# Pseudonocardiaceae ester cyclase: minibinder interface notes

The target is an ester cyclase from Pseudonocardiaceae.

Target sequence: MSEQDNNVAVYRRLIDECFNKGDLDAVEEIAAPHFVEHEVQAEGVGPDVLKEAITFLRTAMPDLHFEIEDMAVVGDRIWSRIEATGTHDGPIFGRPATGNPVRMGFMDVSRFENGQIVEHWGIPDNLAMLLQMGIVSLPQPEPAAD

Starting binder sequence: SDDDDDDELLGYKESFKKDFKDFQQLKMRAKRAAAKKKKAAKKGGVSDEEVEEIEEEEEEAEKELKEIMADYKAKQRSFMKFIKKILQ

Predicted complex (target, then binder):
């Protein structure tokens, strides 16, 4: 198994076991002790940063599911586009659950060393999530861009 | 006012939409460069100039990634501050 193939397998474990099943013990195997998260809402160092992000999302949406829609393997990095789905069945931002379905895009880049994730950048569609949960509202739809 | 808040929210929506599009385009460029590099390595016999060009494509993609991520990070911080304001 090539190093890139192993990195893909580790990334799929992160998605399938950690995020989709809430297996926080697997995070300790997957993330290096010096792991760095650059995404603003989860910024920090160490595997605990990932555990906190997973717990936050799964508290709000216990049925959270990440589906990898597209992937590019470039050296020691994996570029990914994810569709996140769930039901707003738990509290978030001090607000009670709404029961609303959530479907949002999440894009990221993950860097690997020695079979572990060591660095992560994320672009979650937080506005889509907030709109679908009813936390914010938009006025009438804009004219189509095309 | 409600009109000003609506305009600002719509502005964030359009700006984030552009970020998502730019990321996807950059990802496809990086994927193509990686495929060229893999093909060149398998084939052998490529010139030093061709290898250098492929590596420059990869370096450019990483530089643009850093720029996209820095821009996104700054906007996300401003966006969350705006959200906290309207939710107070």
């Amino acid at each position: 198994m090539s190093e890139q193939d192993n990195n893909v397998a580790v990334y799929r474990r992160l998605i399938d076991e950690c995020f989709n099943k809430g297996d926080l013990d697997a995070v300790e195997e997957i993330a290096a002790p010096h792991f760095v998260e650059h995404e603003v809402q989860a910024e920090g160092v160490g595997p605990d940063v990932l555990k906190e992000a997973i717990t936050f999302l799964r508290t709000a949406m216990p049925d959270l599911h990440f589906e990898i829609e597209d992937m590019a393997v470039v050296g020691d990095r994996i570029w990914s586009r994810i569709e996140a789905t769930g039901t707003h069945d738990g509290p978030i931002f001090g607000r009670p659950a709404t029961g609303n379905p959530v479907r949002m895009g999440f894009m990221d880049v993950s860097r690997f060393e020695n079979g572990q994730i060591v660095e992560h950048w994320g672009i979650p569609d937080n506005l889509a999530m907030l709109l679908q949960m009813g936390i914010v509202s938009l006025p009438q739809p804009e004219p189509a861009a095309d | 006012s409600d009109d000003d808040d609506d305009d600002e929210l719509l502005g964030y929506k359009e700006s984030f939409k552009k970020d998502f599009k730019d990321f996807q385009q950059l990802k496809m460029r990086a994927k193509r460069a990686a495929a060229k590099k893999k093909k060149a390595a398998k084939k052998g016999g490529v010139s030093d100039e061709e290898v250098e060009e492929i590596e420059e494509e990869e370096e450019e993609a990483e530089k643009e990634l850093k720029e996209i991520m820095a821009d996104y990070k700054a906007k996300q911080r401003s966006f969350m501050k705006f959200i906290k304001k309207i939710l107070q």

Everything said here about structure or binding comes from computational prediction; none of it has been measured.

## Helix 1 beside the L138 loop

Step 1 is K13->I/K37->E, and the pair is inferior to the starting design by the score. K13 sits in the binder's helix 1, where its long side chain lies against the target's L127 and L138. I13 keeps L127 but loses L138, and the neighbouring binder residue L10 loses L138 too. K37, at the far end of the same helix, has no lasting target contact before or after the change. The start remains the running best, and this step alone can't say which change matters.

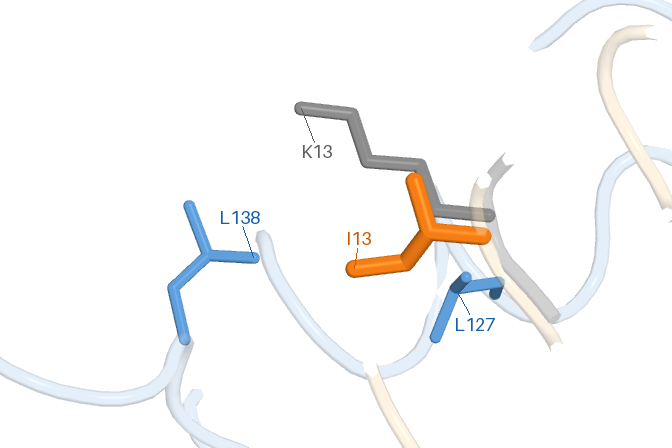
K13->I beside target residues L127 and L138, with the old side chain in gray, the new one in orange and the target's residues in blue. The close-ups each come from a single predicted structure, whose polar contacts are dashed; the text counts only contacts that most of the models share.

Step 2 is K13->I on its own. It ranks lower than the running best, so this change is predicted to be deleterious without any help from position 37. The contacts shift just as before: I13 holds on to L127, while both I13 and L10 are without L138. A likely reason is length, since isoleucine is shorter than lysine, whose hydrocarbon chain can lie along both leucines. K13 stays.

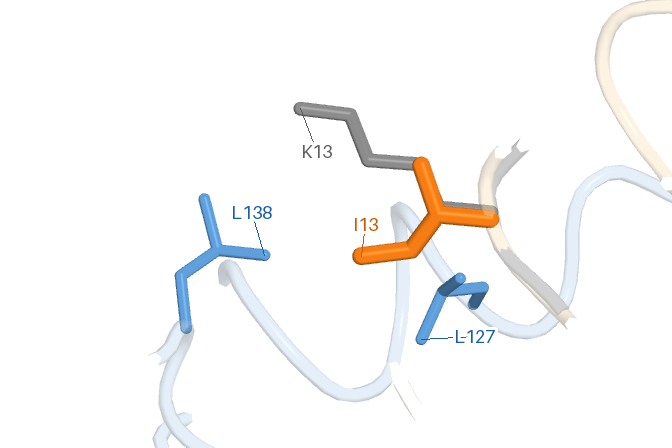
K13->I as a single change, with target residues L127 and L138.

Step 3 is D6->A, near the start of helix 1. It is predicted to be neutral, and the running best is kept. D6 touches the target's P139, and the much smaller A6 still does. L10 loses L138 here as well, this time without a clear cost. The negative charge at position 6 seems to contribute little, which is reasonable beside an uncharged proline.

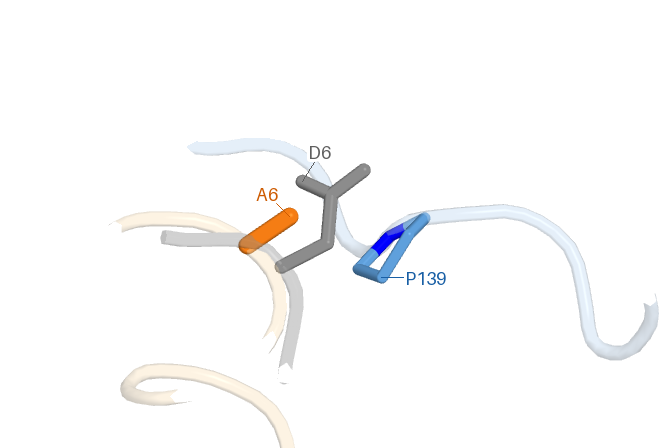
D6->A next to target residue P139.

## Along the strands and the helix at L127

Step 4 is F79->Y, in the binder's helix 2. By the score it is inferior to the running best. F79 lies against the target's N126, L127 and L130; Y79 keeps the two leucines but not N126. Elsewhere the binder's F16 gains I123 and D125, while F20 loses D125 and L87 loses I135. The added hydroxyl is probably a poor match for a leucine-lined surface. F79 is retained.

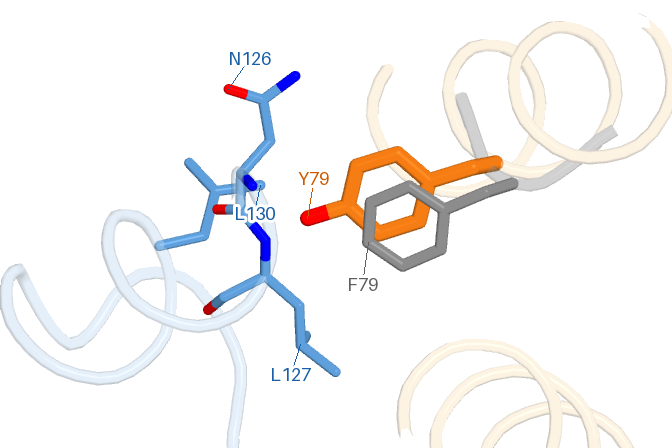
F79->Y with target residues N126, L127 and L130.

Step 5 is F20->L/K27->L, both in helix 1. The pair ranks higher than the start and becomes the new running best, so L20 and L27 are carried forward. L20 keeps the contacts F20 had, with the target's M107, I123 and D125. K27 had a salt bridge with D70 and also touched A72 and W79. L27 gives up the salt bridge and spreads over D70, M71, A72, W79 and S80. Leucine plausibly suits this largely nonpolar patch better than a charged lysine, but the two changes were never tested apart, so neither can be credited alone.

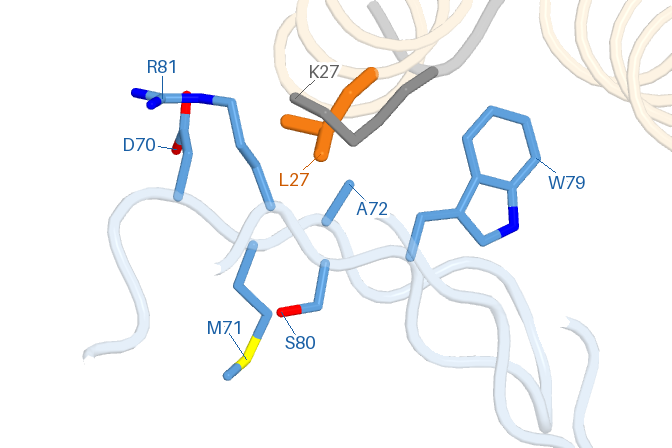
K27->L with target residues D70, M71, A72, W79, S80 and R81.

Step 6 is E58->I, near the start of helix 2. The change is predicted to be neutral, and E58 stays in the running best. E58 has no lasting contact with the target, and I58 only grazes V74. So slight a contact probably offers little for a nonpolar side chain to gain.

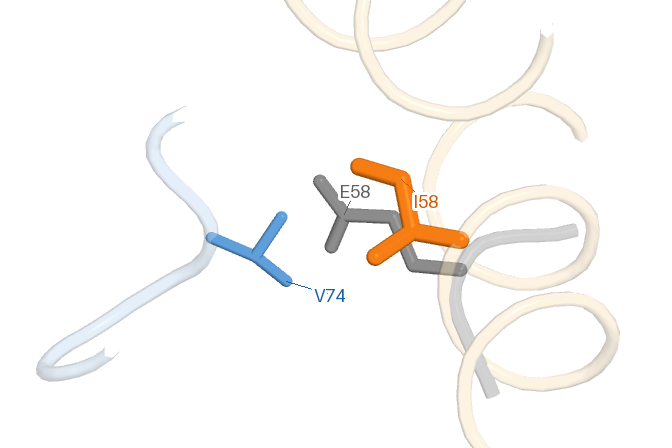
E58->I near target residue V74.

Step 7 is K37->E, now as a single change. It ranks below the running best. E37 forms a hydrogen bond to the target's Q4, where K37 had no lasting contact, so the local picture looks improved and doesn't explain the result. Further along helix 1, L20 loses M107 and L27 loses A72, though it is unclear whether those shifts are the cause. K37 remains.

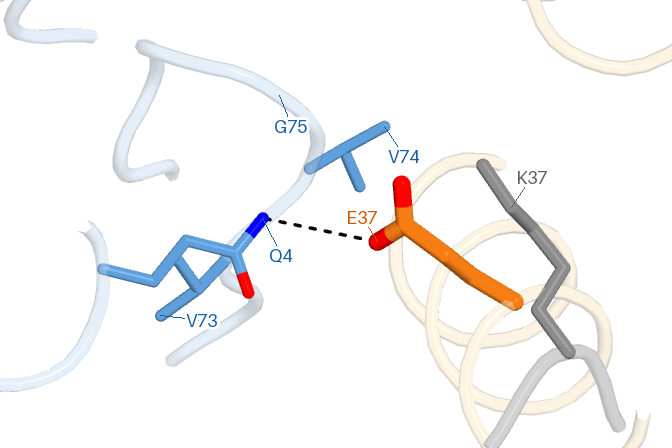
K37->E with target residues Q4, V73, V74 and G75.

## The sheet under F23 and the helix ends

Step 8 is F23->M/I86->V, and it is predicted to be deleterious. F23, in the middle of helix 1, lies on the target's M107 and V109; M23 keeps M107 and exchanges V109 for I123. Near the end of helix 2, I86 grazes V136, while V86 grazes R95 instead. Methionine lacks the aromatic ring of phenylalanine, which may matter on this sheet, but the pairing leaves the cause open. Neither change is kept.

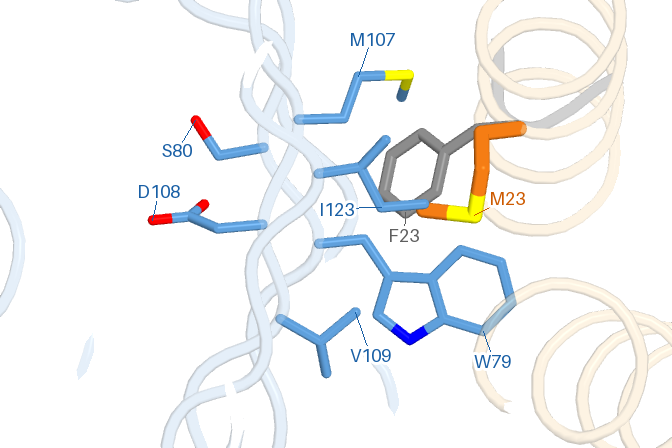
F23->M with target residues W79, S80, M107, D108, V109 and I123.

Step 9 is K13->I, repeated on the running best that carries L20 and L27. It is far inferior by the score. I13 again reaches L127 but not L138, and this time both L9 and L10 lose L138 as well. The length argument still fits: without the long lysine, helix 1 has less hold on the L138 loop. K13 stays once more.

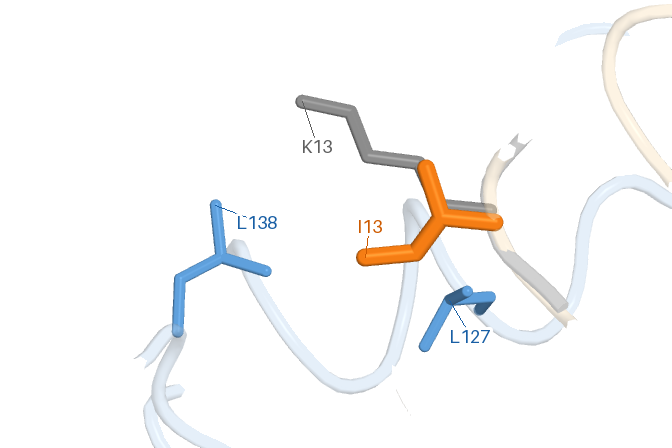
K13->I on the later running best, with target residues L127 and L138.

Step 10 is D19->S/F23->M, and it ranks lower than the running best. S19 grazes I123, where D19 had no lasting contact. M23 touches W79, M107 and I123 but no longer V109. Even with more neighbours than F23 had, M23 comes with a poorer result, as it did beside V86. That points towards a preference for the aromatic ring without proving it, because D19 changed too. The running best is unchanged.

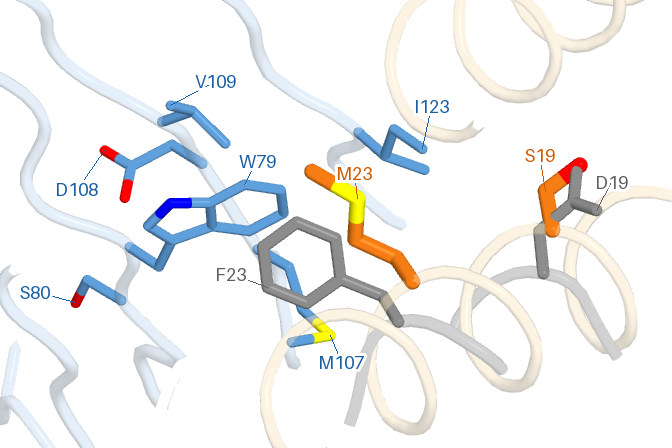
D19->S/F23->M with target residues W79, S80, M107, D108, V109 and I123.

Step 11 is D6->F, which is predicted to be neutral. F6 rests against P139 just as D6 does, with no other contact changes. Alanine was also neutral here, so neither size nor charge appears to count for much at this edge of the interface. D6 is kept.

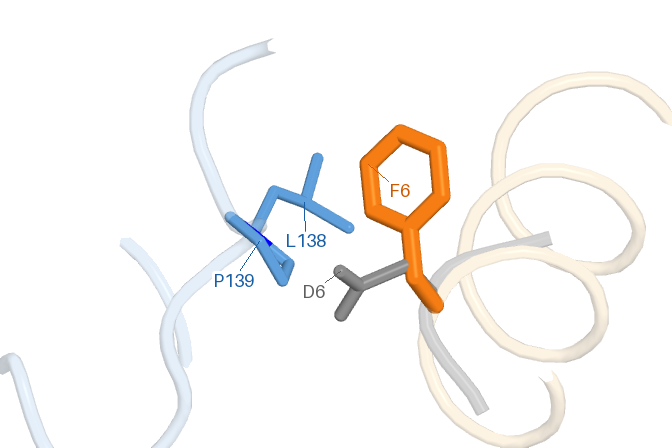
D6->F with target residues L138 and P139.

Step 12 is L87->G, close to the end of helix 2. By the score, the design falls below the running best. L87 touches the target's R95 and I135, and its backbone also hydrogen-bonds to R95. G87 loses all of this. Glycine has no side chain to cover I135, which is the simplest likely reason. L87 is retained.

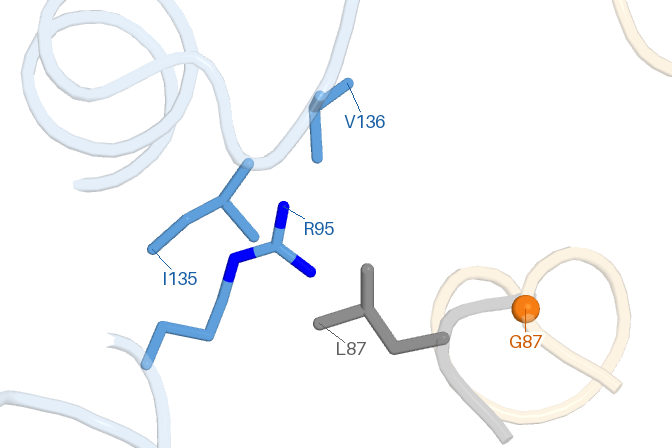
L87->G with target residues R95, I135 and V136.

Step 13 is Y12->F/F23->L, both in helix 1, and the pair is predicted to be deleterious. F12 grazes L127 much as Y12 did. L23 keeps M107 and takes up I123 in place of V109, while L20 loses M107 and E62 loses W79. Leucine is nonpolar but not aromatic, so the result again fits a role for the ring at position 23, with the share of Y12->F unknown. Both original residues stay.

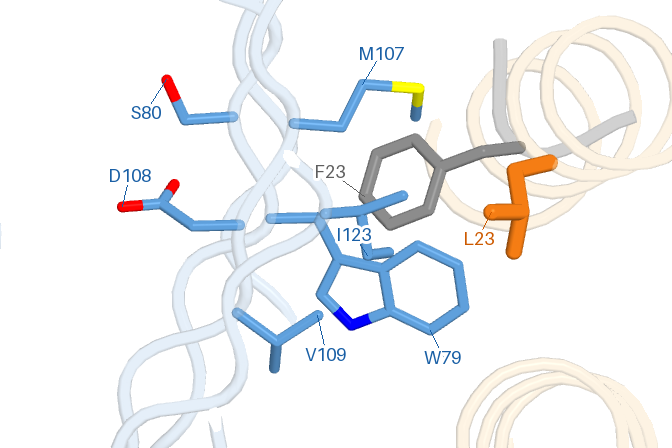
F23->L with target residues W79, S80, M107, D108, V109 and I123.

## Helix 2 from V40 to W79

Step 14 is Q76->E, in helix 2. It ranks about level with the running best, which is kept. Q76 lies on the target's V40; E76 does too, and adds a hydrogen bond to N126. Elsewhere L20 loses D125 and F23 loses V109, while F16 gains M107 and I123. Glutamine and glutamate are similar in size and both polar, so a small effect is unsurprising.

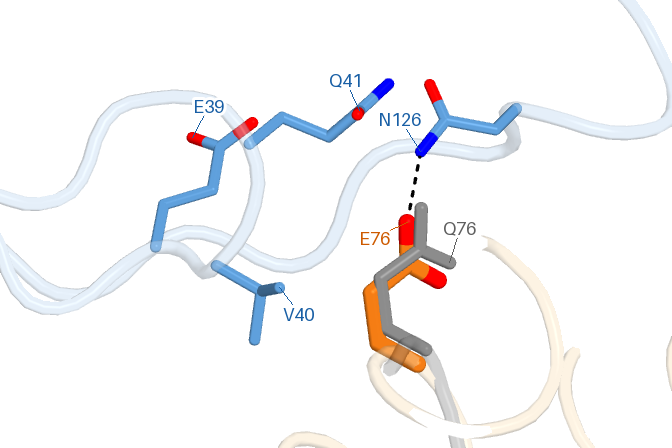
Q76->E with target residues E39, V40, Q41 and N126.

Step 15 is M69->S, also in helix 2, and it is inferior by the score. M69 lies against the target's W121, which S69 only grazes. Serine is shorter and more polar, so it probably covers the large tryptophan poorly. L27 also loses A72 and S80. M69 stays.

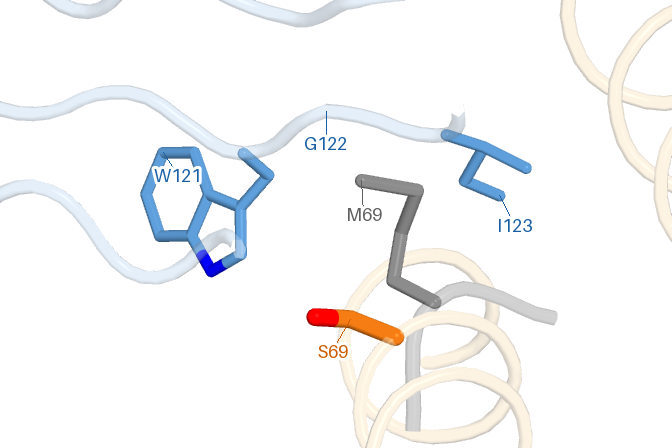
M69->S with target residues W121, G122 and I123.

Step 16 is E62->N, facing the strands around W79. The change is predicted to be beneficial, and N62 joins L20 and L27 in the new running best. E62 touches V74 and W79. The side chain of N62 hydrogen-bonds to the backbone of V74, and N62 also hydrogen-bonds to W79 while touching V74 and R77. A neutral amide probably suits this spot better than a charged carboxylate. F16 gains M107, P124 and D125, while F23 loses V109.

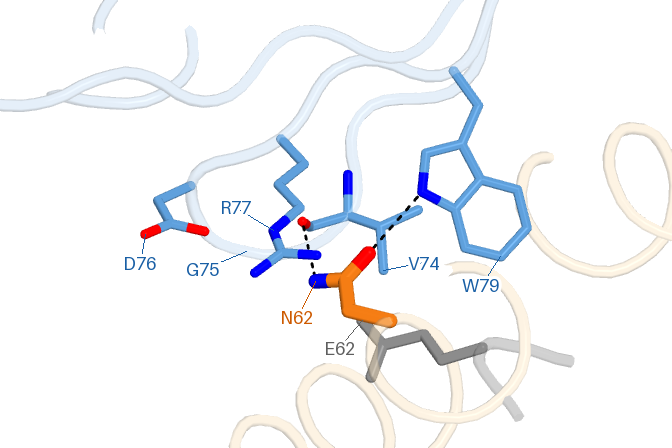
E62->N with target residues V74, G75, D76, R77 and W79.

Step 17 is Y12->F/M80->E, and it ranks far below the running best. F12 loses even the light touch Y12 had on L127. In helix 2, M80 lies on the target's Q41 and N126, and E80 keeps only Q41. F16 loses the contacts with M107, P124 and D125 that arrived with N62. Putting a charge in place of a nonpolar side chain may be costly at position 80, but the two changes can't be separated. Y12 and M80 remain.

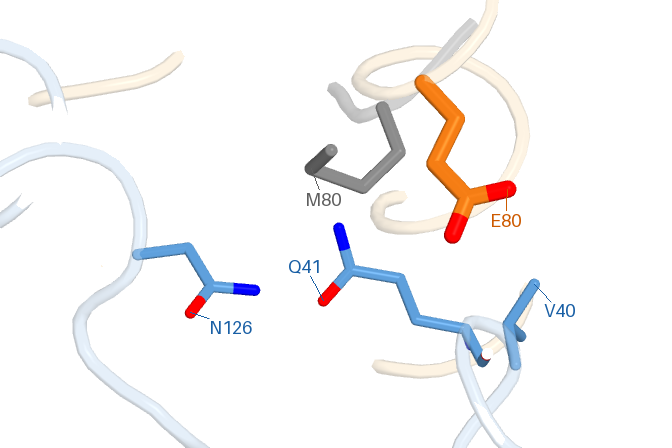
M80->E with target residues V40, Q41 and N126.

Step 18 is F23->I/A34->G, both in helix 1, and it is predicted to be deleterious. F23 now touches S80 and M107; I23 keeps M107 and exchanges S80 for I123. A34 grazes V73, and G34 touches nothing. F16 again loses M107, P124 and D125. Loss of the ring at position 23 is a possible cause, but A34->G may contribute. The running best stands.

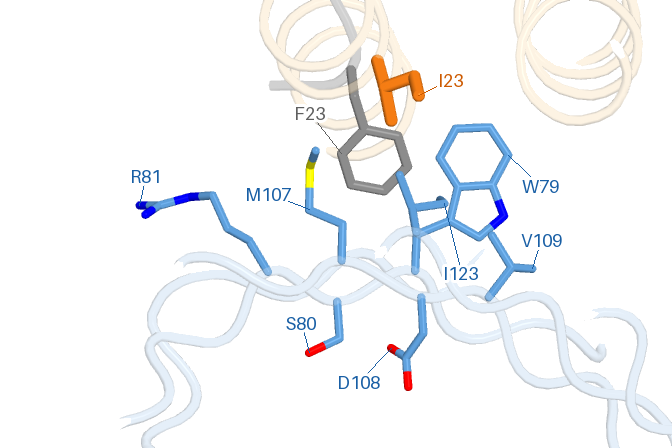
F23->I with target residues W79, S80, R81, M107, D108, V109 and I123.

The overall best is therefore the design from step 16, which differs from the start by F20->L/K27->L/E62->N and ranks higher than it.

Final binder sequence: SDDDDDDELLGYKESFKKDLKDFQQLLMRAKRAAAKKKKAAKKGGVSDEEVEEIEEEEEEANKELKEIMADYKAKQRSFMKFIKKILQ

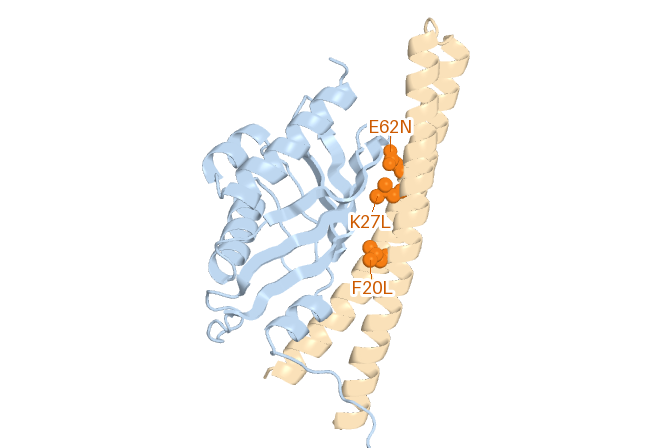
The whole final complex, with the target in pale blue, the binder in pale orange and the side chains that differ from the start as orange spheres.

## What this target wants from a binder

The predictions favor a long lysine at binder position 13, spanning the target's L127 and L138; isoleucine ranks lower every time, including twice as a single change. At position 79 they favor phenylalanine over tyrosine against L127 and L130. Methionine at 69 and leucine at 87 supply nonpolar cover for W121 and I135, and cutting either back to serine or glycine, respectively, is predicted to hurt.

Position 23 seems to want an aromatic side chain. Methionine, leucine and isoleucine all rank lower there, but always alongside a second change. Contact with V109 is not the explanation, because F23 also loses it in the step that brings in N62.

Over the strands, leucine at 27 is favored together with leucine at 20, as a pair only. Position 62 favors a neutral, hydrogen-bonding asparagine over glutamate. Positions 6, 58 and 76 tolerate the changes tried, so they offer freedom more than gain.

Glutamate at 37 is best avoided, though the contacts don't show why. Glutamate at 80 and phenylalanine at 12 are doubtful choices, since each appears only in poorer pairs. A new contact is not enough by itself: E37 gains a hydrogen bond and still ranks lower.